# Fitting an antibody to a Photobacterium DNAase

An arginine on a loop was the landmark of this site on a DNAase from Photobacterium, offering a positive charge beside a patch of aromatic and aliphatic side chains. The binder was an antibody Fv, made of VH and VL chains. All structures and outcomes here were computed, so each change in binding is a prediction rather than a measurement.

Target sequence, possibly one domain of the protein: MSEITFHVVRAGTPDIHSHLSRLAEAFVSVHDGDADYSDMLDGIHSGEVSVYHLTGDGVDLTLAGEIVDDAYFIWAVCGRGLRPAIAELSRRVSELGLSALTCGTGKPSAARLYRQALGAVTTHTDEHTNGQQTTWHRLEVVHG

Starting antibody: VH: EVQLVESGGGLVQPKGSLKLSCAASGFTFALNIMNWVRQAPGKGLEWVARIEILLDEYVTYYADSVKDRFTISRDDSQSMLYLQMNNLKTEDTAMYYCVRLKESYWGQGTSVTVSS VL: DIQMTQSPASLSASVGETVTITCRASGNISGLLAWFQQKQGKSPQLLVYNAKKLADGVPSRFSGSGSGTQYSLKINSLQPEDFGSYYCQHMYGVPLTFGGGTKLEIK

Co-folded model of the target and the binder:
């Protein structure tokens, strides 16, 4: 049985640059995308935001996230194999006592994927003055 | 209110060992990266060690000056941070602070004196 | 590893004066720099984070500036309670090195 490798990508190492370039796509053409990307970079360098590279079993995915209150907030995710990657992340954050994974997206296709493939619930939608929307999502993690 | 309370300092001979403890309260300890910072008498601040959370596999980092002699560890169930100091040298004489750098919480420090 | 060069090492100034303390990083730290104040016998306290943002409760007479490798802390209209030691620290990966410190004495 193949297993997913959950690799922590360290700030200050050369391999982080390719992962940051990959994650930058999540911020293209969305409300406040440039500012949010800059804030994520600050968090990565300070250590508040962690970067993971998940590989194996059809998964090749980069994820950046941060603990916020009782949940693990996903800043960005890019790559293949979202469902098995999120299952592995959910298991790990449940072991920490967190209750959920959360995220926001300005892309309707990502919102549909989160709802339909992962079972996440849309918690609210922000309408922006430029006509763009951000949908916010929560996926409860199983404790046990 | 966030509190960090260090203990375990004292007088020790060179090549001796000492284990420092830090009791944390007022925040969810298991979810926070922790550090030790020291300050020799009359000198500046020196970062000593960092330990990450379980999600990041408790990875540890050390300043070159203490690498292979000091070991940082944590017990999340008791909200405790530790610093095991082995093969102590006179230049390790300092006030040792338990630090949560996110939002900058510092303990009051515990004093270590390495002298023959 | 990124080294921080802080200057001056000591500084004397009168109440009401404006002083500036500088830190130079040996490599780009992208604004991930904090300034701390340490009063005699006390733990350090955060003044500024991310180069320019004031920590909660810090008087507006303190300000941080800089980018890349050059950073400054400015204290306008110096008050008696501002004497003590000041340190910069970069937050751009480990090791999280500090500047050598600046002792500010009020005349």
């Amino acid at each position: 049985m193949s297993e997913i490798t959950f690799h922590v990508v360290r700030a200050g190492t050369p391999d982080i640059h390719s992962h940051l370039s990959r994650l930058a796509e999540a911020f293209v053409s969305v409300h406040d995308g440039d500012a949010d990307y800059s804030d994520m970079l600050d968090g990565i360098h300070s250590g508040e935001v962690s970067v993971y590279h998940l590989t194996g079993d059809g998964v090749d995915l980069t994820l950046a996230g941060e603990i916020v209150d009782d949940a693990y907030f996903i800043w960005a995710v890019c790559g293949r194999g979202l469902r098995p990657a999120i299952a592995e992340l959910s298991r790990r954050v449940s072991e920490l006592g967190l209750s959920a994974l959360t995220c926001g997206t300005g892309k309707p296709s990502a919102a549909r994927l989160y709802r339909q493939a992962l079972g996440a619930v849309t918690t609210h939608t922000d309408e922006h003055t430029n006509g763009q929307q951000t949908t916010w999502h929560r996926l409860e993690v199983v404790h046990g | 209110e966030v509190q960090l309370v260090e203990s375990g300092g004292g007088l020790v001979q060179p090549k001796g060992s000492l284990k420092l403890s830090c009791a944390a309260s007022g925040f969810t300890f298991a979810l926070n990266i922790m550090n030790w910072v020291r300050q020799a008498p009359g000198k500046g601040l020196e970062w000593v060690a960092r330990i990450e959370i379980l999600l990041d596999e408790y990875v540890t980092y050390y300043a070159d000056s203490v690498k292979d002699r000091f070991t940082i560890s944590r017990d999340d169930s008791q909200s405790m941070l530790y610093l095991q100091m082995n093969n102590l040298k006179t230049e390790d004489t300092a006030m040792y602070y338990c630090v949560r750098l996110k939002e900058s919480y510092w303990g009051q420090g515990t004093s270590v004196t390495v002298s023959s | 590893d990124i080294q921080m060069t802080q200057s001056p090492a000591s500084l004397s100034a009168s109440v009401g004066e404006t002083v500036t303390i500088t830190c130079r990083a040996s490599g780009n730290i992208s604004g991930l720099l904090a300034w701390f104040q340490q009063k005699q016998g006390k733990s350090p306290q955060l003044l500024v984070y991310n180069a320019k943002k004031l920590a909660d409760g810090v008087p507006s007479r303190f300000s941080g500036s800089g980018s890349g490798t050059q950073y400054s802390l400015k204290i306008n209209s110096l008050q008696p309670e501002d004497f003590g030691s000041y340190y910069c620290q970069h937050m751009y990966g480990v090791p999280l090195t500090f500047g050598g410190g600046t002792k500010l004495e009020i005349k």

Numbering runs sequentially along each chain, not by an antibody convention. Antibody residues are marked VH or VL, and unmarked residues belong to the target.

The arginine, Arg10, initially met VH Glu52, VH Val59 and VH Tyr61. Nearby, VH Leu55 sat among hydrophobic side chains, while VL lay against the helix carrying Asp42 and His45. Each trial was compared with the parent, the best design up to that point.

## Trial 1: VH Glu52→Gln + VH Asp56→Tyr + VH Lys102→Asn

In CDR-H2, VH Glu52 formed a salt bridge with Arg10, and VH Asp56 lay against Val8 and hydrogen-bonded to Ser50 and Tyr52. In CDR-H3, VH Lys102 grazed Glu48, Glu66 and Ile67.

The set was predicted to diminish binding sharply and was dropped. The variant could not be placed reliably on the target. Removing so much charge while putting a ring in a small polar residue's place may have been too disruptive.

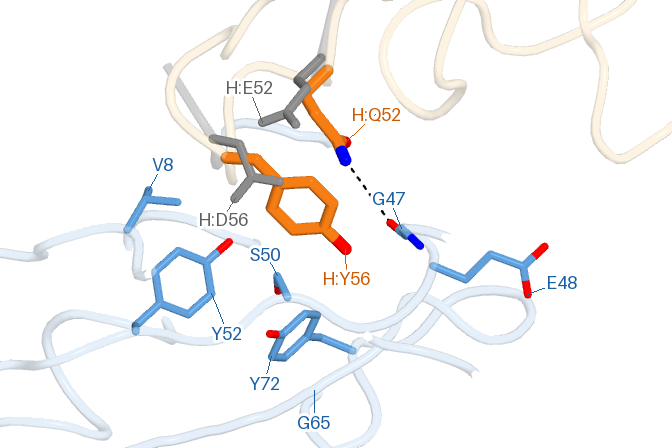
VH Asp56→Tyr and VH Glu52→Gln near Val8, Ser50 and Tyr52, with old side chains in gray, new ones in orange and target residues in blue. In every panel, a dashed line is a polar contact in that particular model; the text goes by what most predictions agree on, which may be fewer bonds.

## Trial 2: VH Ile33→Tyr + VH Asp56→Met

VH Ile33, in CDR-H1, only brushed Gly47. VH Asp56 was again the partner of the Ser50 and Tyr52 hydroxyls.

This pair scored below the parent, which was kept. No dependable model of the complex emerged. Methionine is a poor substitute for a carboxylate as a hydrogen-bond acceptor, though the tyrosine could also have been responsible.

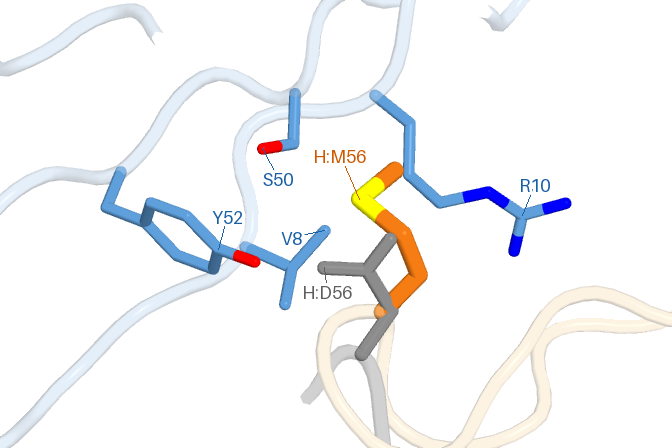
VH Asp56→Met with Val8, Arg10, Ser50 and Tyr52.

## Trial 3: VH Ala30→Tyr + VH Val59→Trp + VL Gly93→Asn

VH Ala30 lightly touched Leu96, and VH Val59 rested on Arg10. VL Gly93, in CDR-L3, made a backbone-to-backbone hydrogen bond with His45.

The substitutions were predicted to be damaging and were discarded. The binding position was left uncertain. All three enlarged a small residue at the interface, so crowding was a plausible cause.

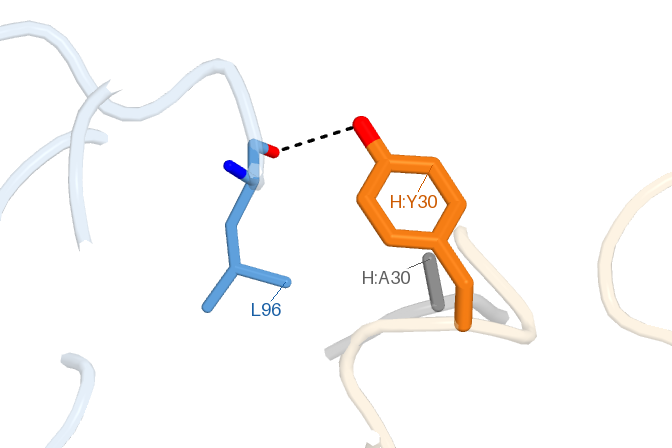
VH Ala30→Tyr beside Leu96.

## Trial 4: VH Thr28→Leu + VH Leu31→Ala + VL Met91→Gln

In CDR-H1, VH Thr28 had no consistent target contact, whereas VH Leu31 pressed against Ile67, Leu96 and Leu98. VL Met91 skimmed His45 and Ser46.

The combination was predicted to boost binding greatly and became the parent. VH Leu28 just reached Leu96, Gly97 and Leu98, VH Ala31 still met Ile67 and Leu98, and VL Gln91 brushed Ser46. Elsewhere, VH Ala30 settled on Leu96 as VH Leu54 eased off it. Arg10 gained a salt bridge from VH Glu57 and a backbone hydrogen bond from VH Asp56. Trimming the side chain at VH position 31 may have let the loops seat better, although no substitution was tested alone.

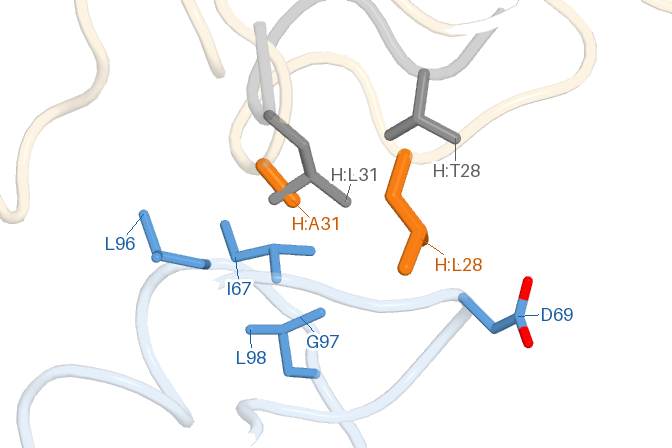
VH Leu31→Ala and VH Thr28→Leu near Ile67, Leu96, Gly97 and Leu98.

## Trial 5: VH Ile33→Phe + VH Leu55→Met

VH Ile33 still grazed Gly47. VH Leu55 filled a largely hydrophobic pocket lined by Phe6, Tyr52, Tyr72, Arg92 and Leu96.

The variant scored far below the parent and went no further. VH Phe33 pressed on Gly47, and VH Met55 reached Leu89 and Val93 while leaving Arg92. However, the hydrogen bond from VH Arg50 to the Ser46 backbone disappeared, as did the contacts of VH Asp56 with Arg10 and VH Glu57 with Val8. The new ring may have wedged the surfaces apart.

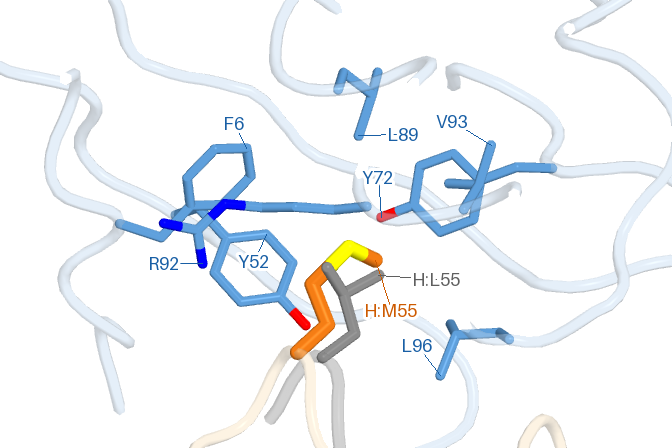
VH Leu55→Met among Phe6, Tyr52, Tyr72, Leu89, Arg92, Val93 and Leu96.

## Trial 6: VH Glu57→Phe + VL Gly93→Leu

VH Glu57 lay on Val8 and paired with Arg10, while VL Gly93 held its backbone bond to His45.

Predicted binding fell steeply, so the parent stood. The complex had no trustworthy geometry. Phenylalanine cannot form a salt bridge, and leucine may not fit where glycine allowed the backbones to approach closely.

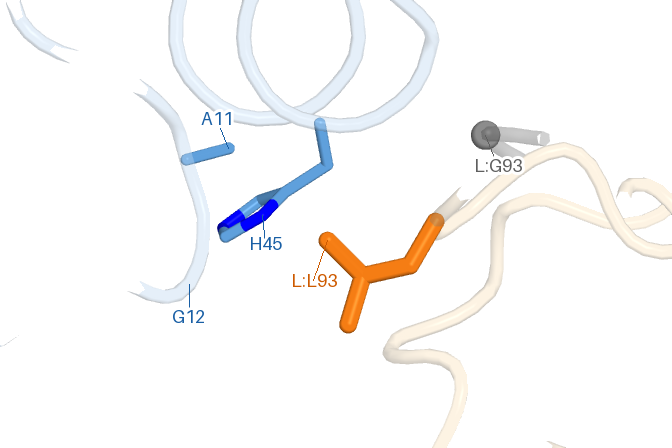
VL Gly93→Leu near Ala11, Gly12 and His45.

## Trial 7: VH Leu55→Met + VL Leu32→Gln

VH Leu55 occupied the pocket by Phe6, Tyr52 and Tyr72. VL Leu32, in CDR-L1, leaned on the charged Asp42.

The pair was predicted to be advantageous and was carried forward. VH Met55 kept the leucine's partners and added Leu89 and Val93. VL Gln32 lightly touched Asp42, Gly43 and Ser46, and VL Tyr92 came to rest on Asp42, though the VL Gly93 bond to His45 was lost. The flexible methionine probably filled the pocket more fully, and glutamine may have suited the polar helix face. Since the same methionine appeared in trial 5, VH Phe33 became the likelier cause of that loss.

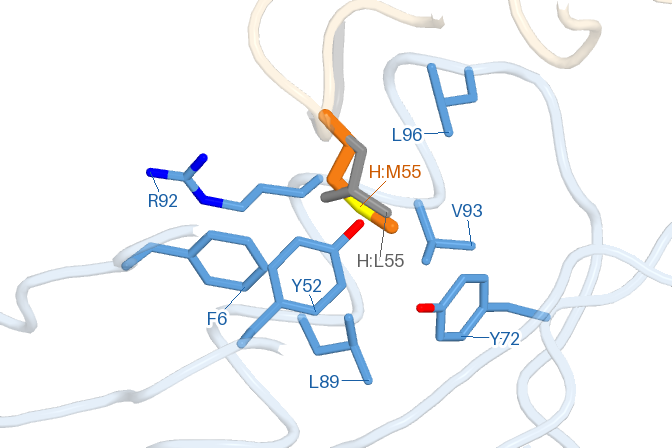
VH Leu55→Met in the pocket of Phe6, Tyr52, Tyr72, Leu89, Arg92, Val93 and Leu96.

## Trial 8: VH Leu54→Tyr + VL Gln32→Leu

VH Leu54 made glancing contact with Glu95 and Leu96, as VL Gln32 did with Asp42, Gly43 and Ser46.

This design scored well below the parent and was set aside. VL Leu32 returned to Asp42, but VH Tyr54 lay on a different surface, formed by Val8, Ser50 and Tyr52. VH Asp56 lost its bonds to Arg10 and Ser50, and the CDR-H1 contacts shifted. The tyrosine seemed to have displaced the aspartate, a cost that a new backbone bond from VH Met55 to Tyr52 apparently did not repay.

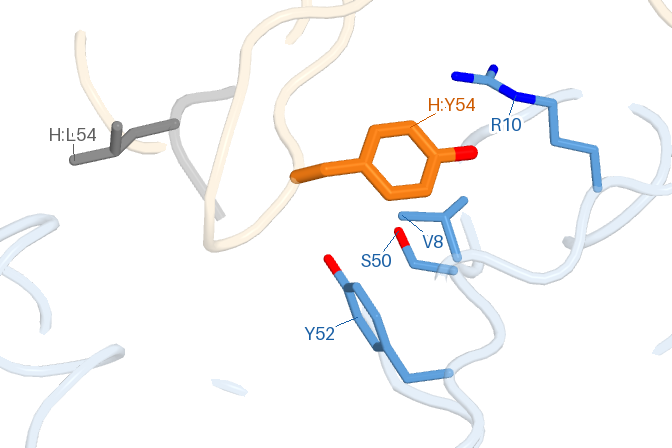
VH Leu54→Tyr with Val8, Arg10, Ser50 and Tyr52, the old binder laid onto the new pose.

## Trial 9: VH Leu28→His + VH Lys102→Leu

VH Leu28 skirted Leu96, Gly97 and Leu98. VH Lys102 by now donated a hydrogen bond to the Ile67 backbone.

The substitutions were predicted to be very damaging, and neither was kept. No convincing pose was found. Leucine could replace neither the lysine's bond nor its positive charge beside an acidic stretch of the target, and histidine may have matched the leucine-rich patch poorly.

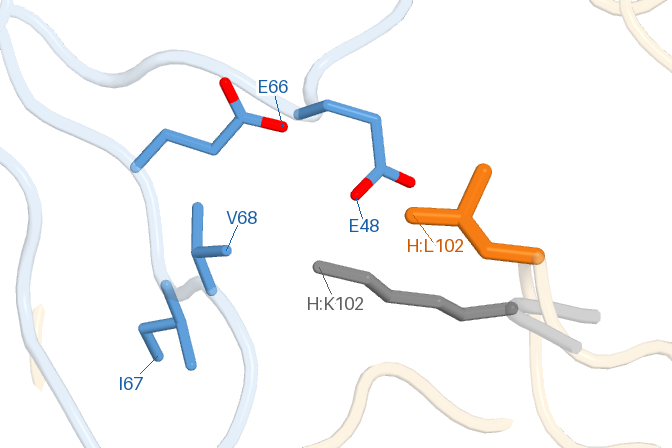
VH Lys102→Leu near Glu48, Glu66, Ile67 and Val68, the variant laid onto the parent's pose.

## Trial 10: VH Ala31→Gly + VH Glu57→Lys + VH Lys102→Thr

VH Ala31 sat against Leu98, VH Glu57 engaged Val8 and Arg10, and VH Lys102 bonded to the Ile67 backbone.

A large loss of binding was predicted, leaving the parent in place. The variant's contacts could not be established. Lysine at VH position 57 would be expected to repel Arg10, and the other substitutions shortened side chains that had been touching the target.

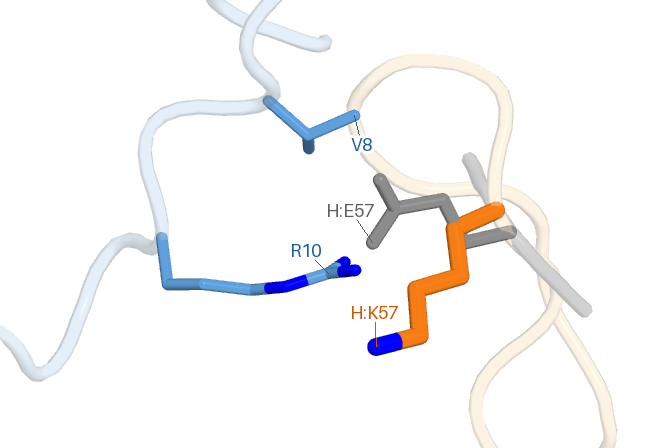
VH Glu57→Lys with Val8 and Arg10, the variant laid onto the parent's pose.

## Trial 11: VH Leu54→Phe + VL Ser30→Val + VL Tyr92→His

VH Leu54 brushed Glu95 and Leu96, and VL Ser30 just reached Asp42. VL Tyr92 lay across Asp42 and His45.

The trio scored far below the parent and was rejected. Its placement on the target was unreliable. An aromatic ring at VH position 54 had again accompanied a loss, but the smaller ring at VL position 92, or a nonpolar valine beside Asp42, could also have contributed.

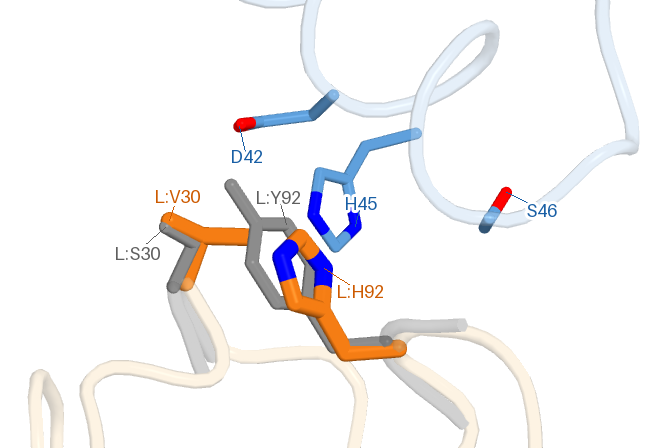
VL Tyr92→His and VL Ser30→Val near Asp42, His45 and Ser46, the variant laid onto the parent's pose.

## Trial 12: VH Ile33→Met + VL Tyr92→Val

VH Ile33 had its faint contact with Gly47, while VL Tyr92 covered Asp42 and His45.

These changes were predicted to diminish binding and were not retained. VH Met33 still grazed Gly47, but VL Val92 only skimmed His45 and Ser46. VH Arg50 lost its bond to Ser46, and VH Met55 slipped off Leu89. Valine was probably too short to cover the helix as the tyrosine had.

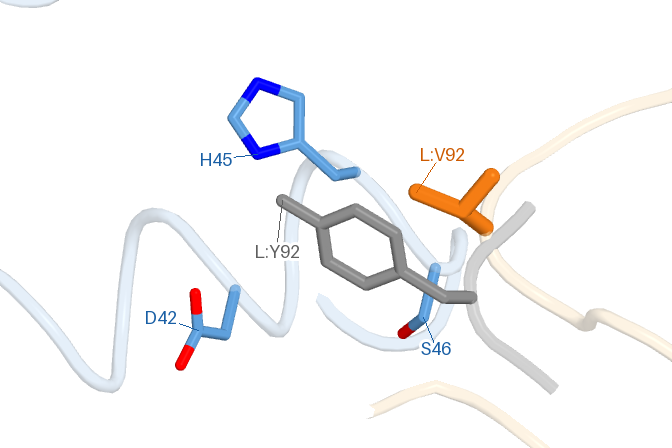
VL Tyr92→Val beside Asp42, His45 and Ser46.

## Trial 13: VH Ala30→Tyr + VH Ile33→Lys + VH Glu103→Asn

VH Ala30 and VH Ile33 lightly touched Leu96 and Gly47, respectively. VH Glu103 sat close to the like-charged Asp69.

Predicted binding dropped heavily, and the parent was unchanged. Modelling gave no settled complex. Any relief of charge repulsion may have been outweighed by the bulky tyrosine or by a lysine placed in a nonpolar position.

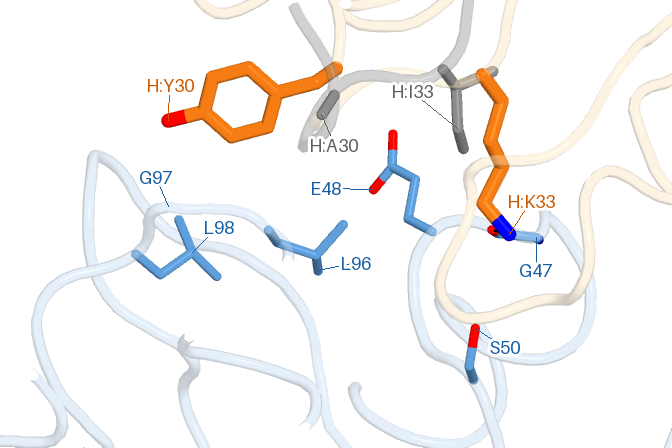
VH Ile33→Lys and VH Ala30→Tyr near Gly47, Glu48, Ser50, Leu96 and Leu98.

## Trial 14: VH Glu52→His + VH Leu54→Arg + VL Ser30→Arg

VH Glu52 formed a salt bridge with Arg10. VH Leu54 grazed Glu95 and Leu96, and VL Ser30 grazed Asp42.

The variant scored above the parent and replaced it. VL Arg30 lay along Asp42, formed a salt bridge with it and hydrogen-bonded to Ser38. VH His52 rested on Gly47, VH Arg54 lightly touched Glu95, and VH Ile53 came off Leu96. Placing positive charges near acidic residues probably helped, most visibly in VL. The VH Glu52 salt bridge could apparently be spared, perhaps because VH Glu57 still paired with Arg10.

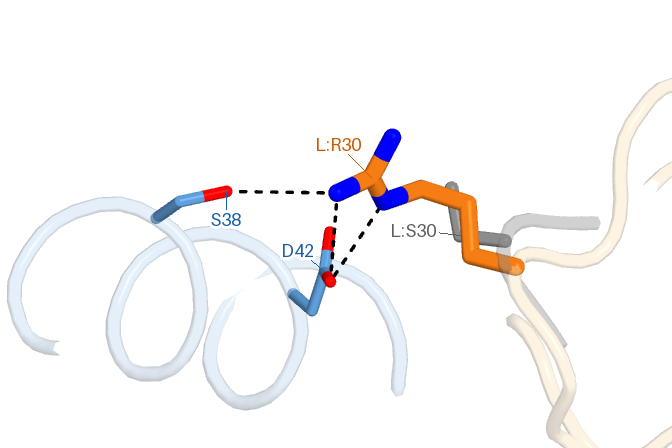
VL Ser30→Arg with Ser38 and Asp42.

## Trial 15: VH Leu28→Phe + VH Ile33→Val + VL Tyr92→Trp

VH Leu28 rested on Gly97, and VH Ile33 brushed Gly47. VL Tyr92 covered Asp42 and His45 and hydrogen-bonded to Asp42.

The set was predicted to be strongly damaging and was discarded. VH Phe28 barely reached Gly97, and VH Val33 had no lasting contact. VL Trp92 covered the same residues as tyrosine but hydrogen-bonded to His45 instead of Asp42, and VH Glu103 no longer sat close to Asp69. Looser CDR-H1 packing may have mattered, but the contacts did not explain so large a loss.

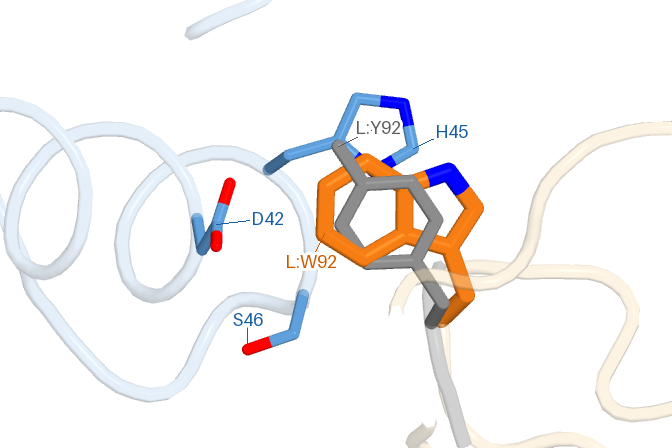
VL Tyr92→Trp beside Asp42, His45 and Ser46.

## The resulting design

The best design came from trial 14 and scored far above the starting antibody, with a confidently predicted interface. It carried VH Thr28→Leu + VH Leu31→Ala + VH Glu52→His + VH Leu54→Arg + VH Leu55→Met + VL Ser30→Arg + VL Leu32→Gln + VL Met91→Gln.

Its sequence: VH: EVQLVESGGGLVQPKGSLKLSCAASGFLFAANIMNWVRQAPGKGLEWVARIHIRMDEYVTYYADSVKDRFTISRDDSQSMLYLQMNNLKTEDTAMYYCVRLKESYWGQGTSVTVSS VL: DIQMTQSPASLSASVGETVTITCRASGNIRGQLAWFQQKQGKSPQLLVYNAKKLADGVPSRFSGSGSGTQYSLKINSLQPEDFGSYYCQHQYGVPLTFGGGTKLEIK

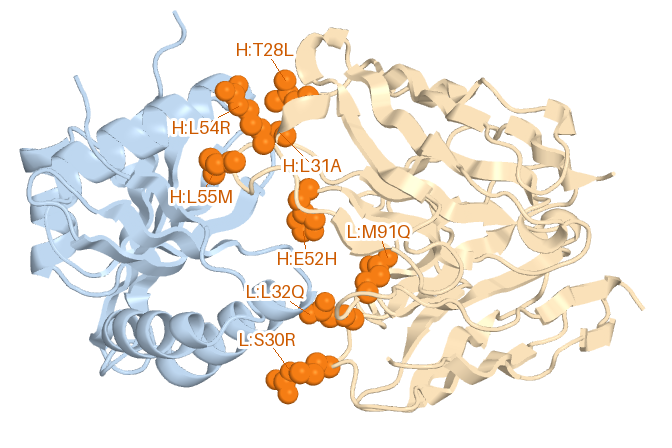
The whole final complex, with the target in pale blue, the binder in pale orange and side chains that differ from the start as orange spheres.

## What this target wants from a binder

Substitutions always came in groups, so preferences at single positions remained inferences. At the core, the predictions favored a flexible hydrophobic side chain, VH Met55, in the pocket between the target's Phe6, Tyr52, Tyr72 and the helix running through Leu89 and Leu96. Beside it they favored carboxylates: VH Asp56 for the Ser50 and Tyr52 hydroxyls and VH Glu57 for Arg10, with compact VH Val59 alongside.

Around that core, they favored leucine at VH position 28 and alanine at VH position 31 near the Leu96 to Leu98 turn. Long, positively charged donors, VH Arg50 and VH Lys102, served the backbone at Ser46 and Ile67. The Asp42 helix was best matched by VL Arg30, the polar VL Gln32 and the ring and hydroxyl of VL Tyr92.

The predictions argued against aromatic rings at VH positions 30 and 54, enlarging VL Gly93, and removing the charges at VH positions 56, 57 and 102. Every variant that replaced VH Ile33 or VL Tyr92 also scored lower, whether the new side chain was larger or smaller. Above all, they disfavored new contacts gained at the expense of the polar network around Arg10, Ser46 and Ser50.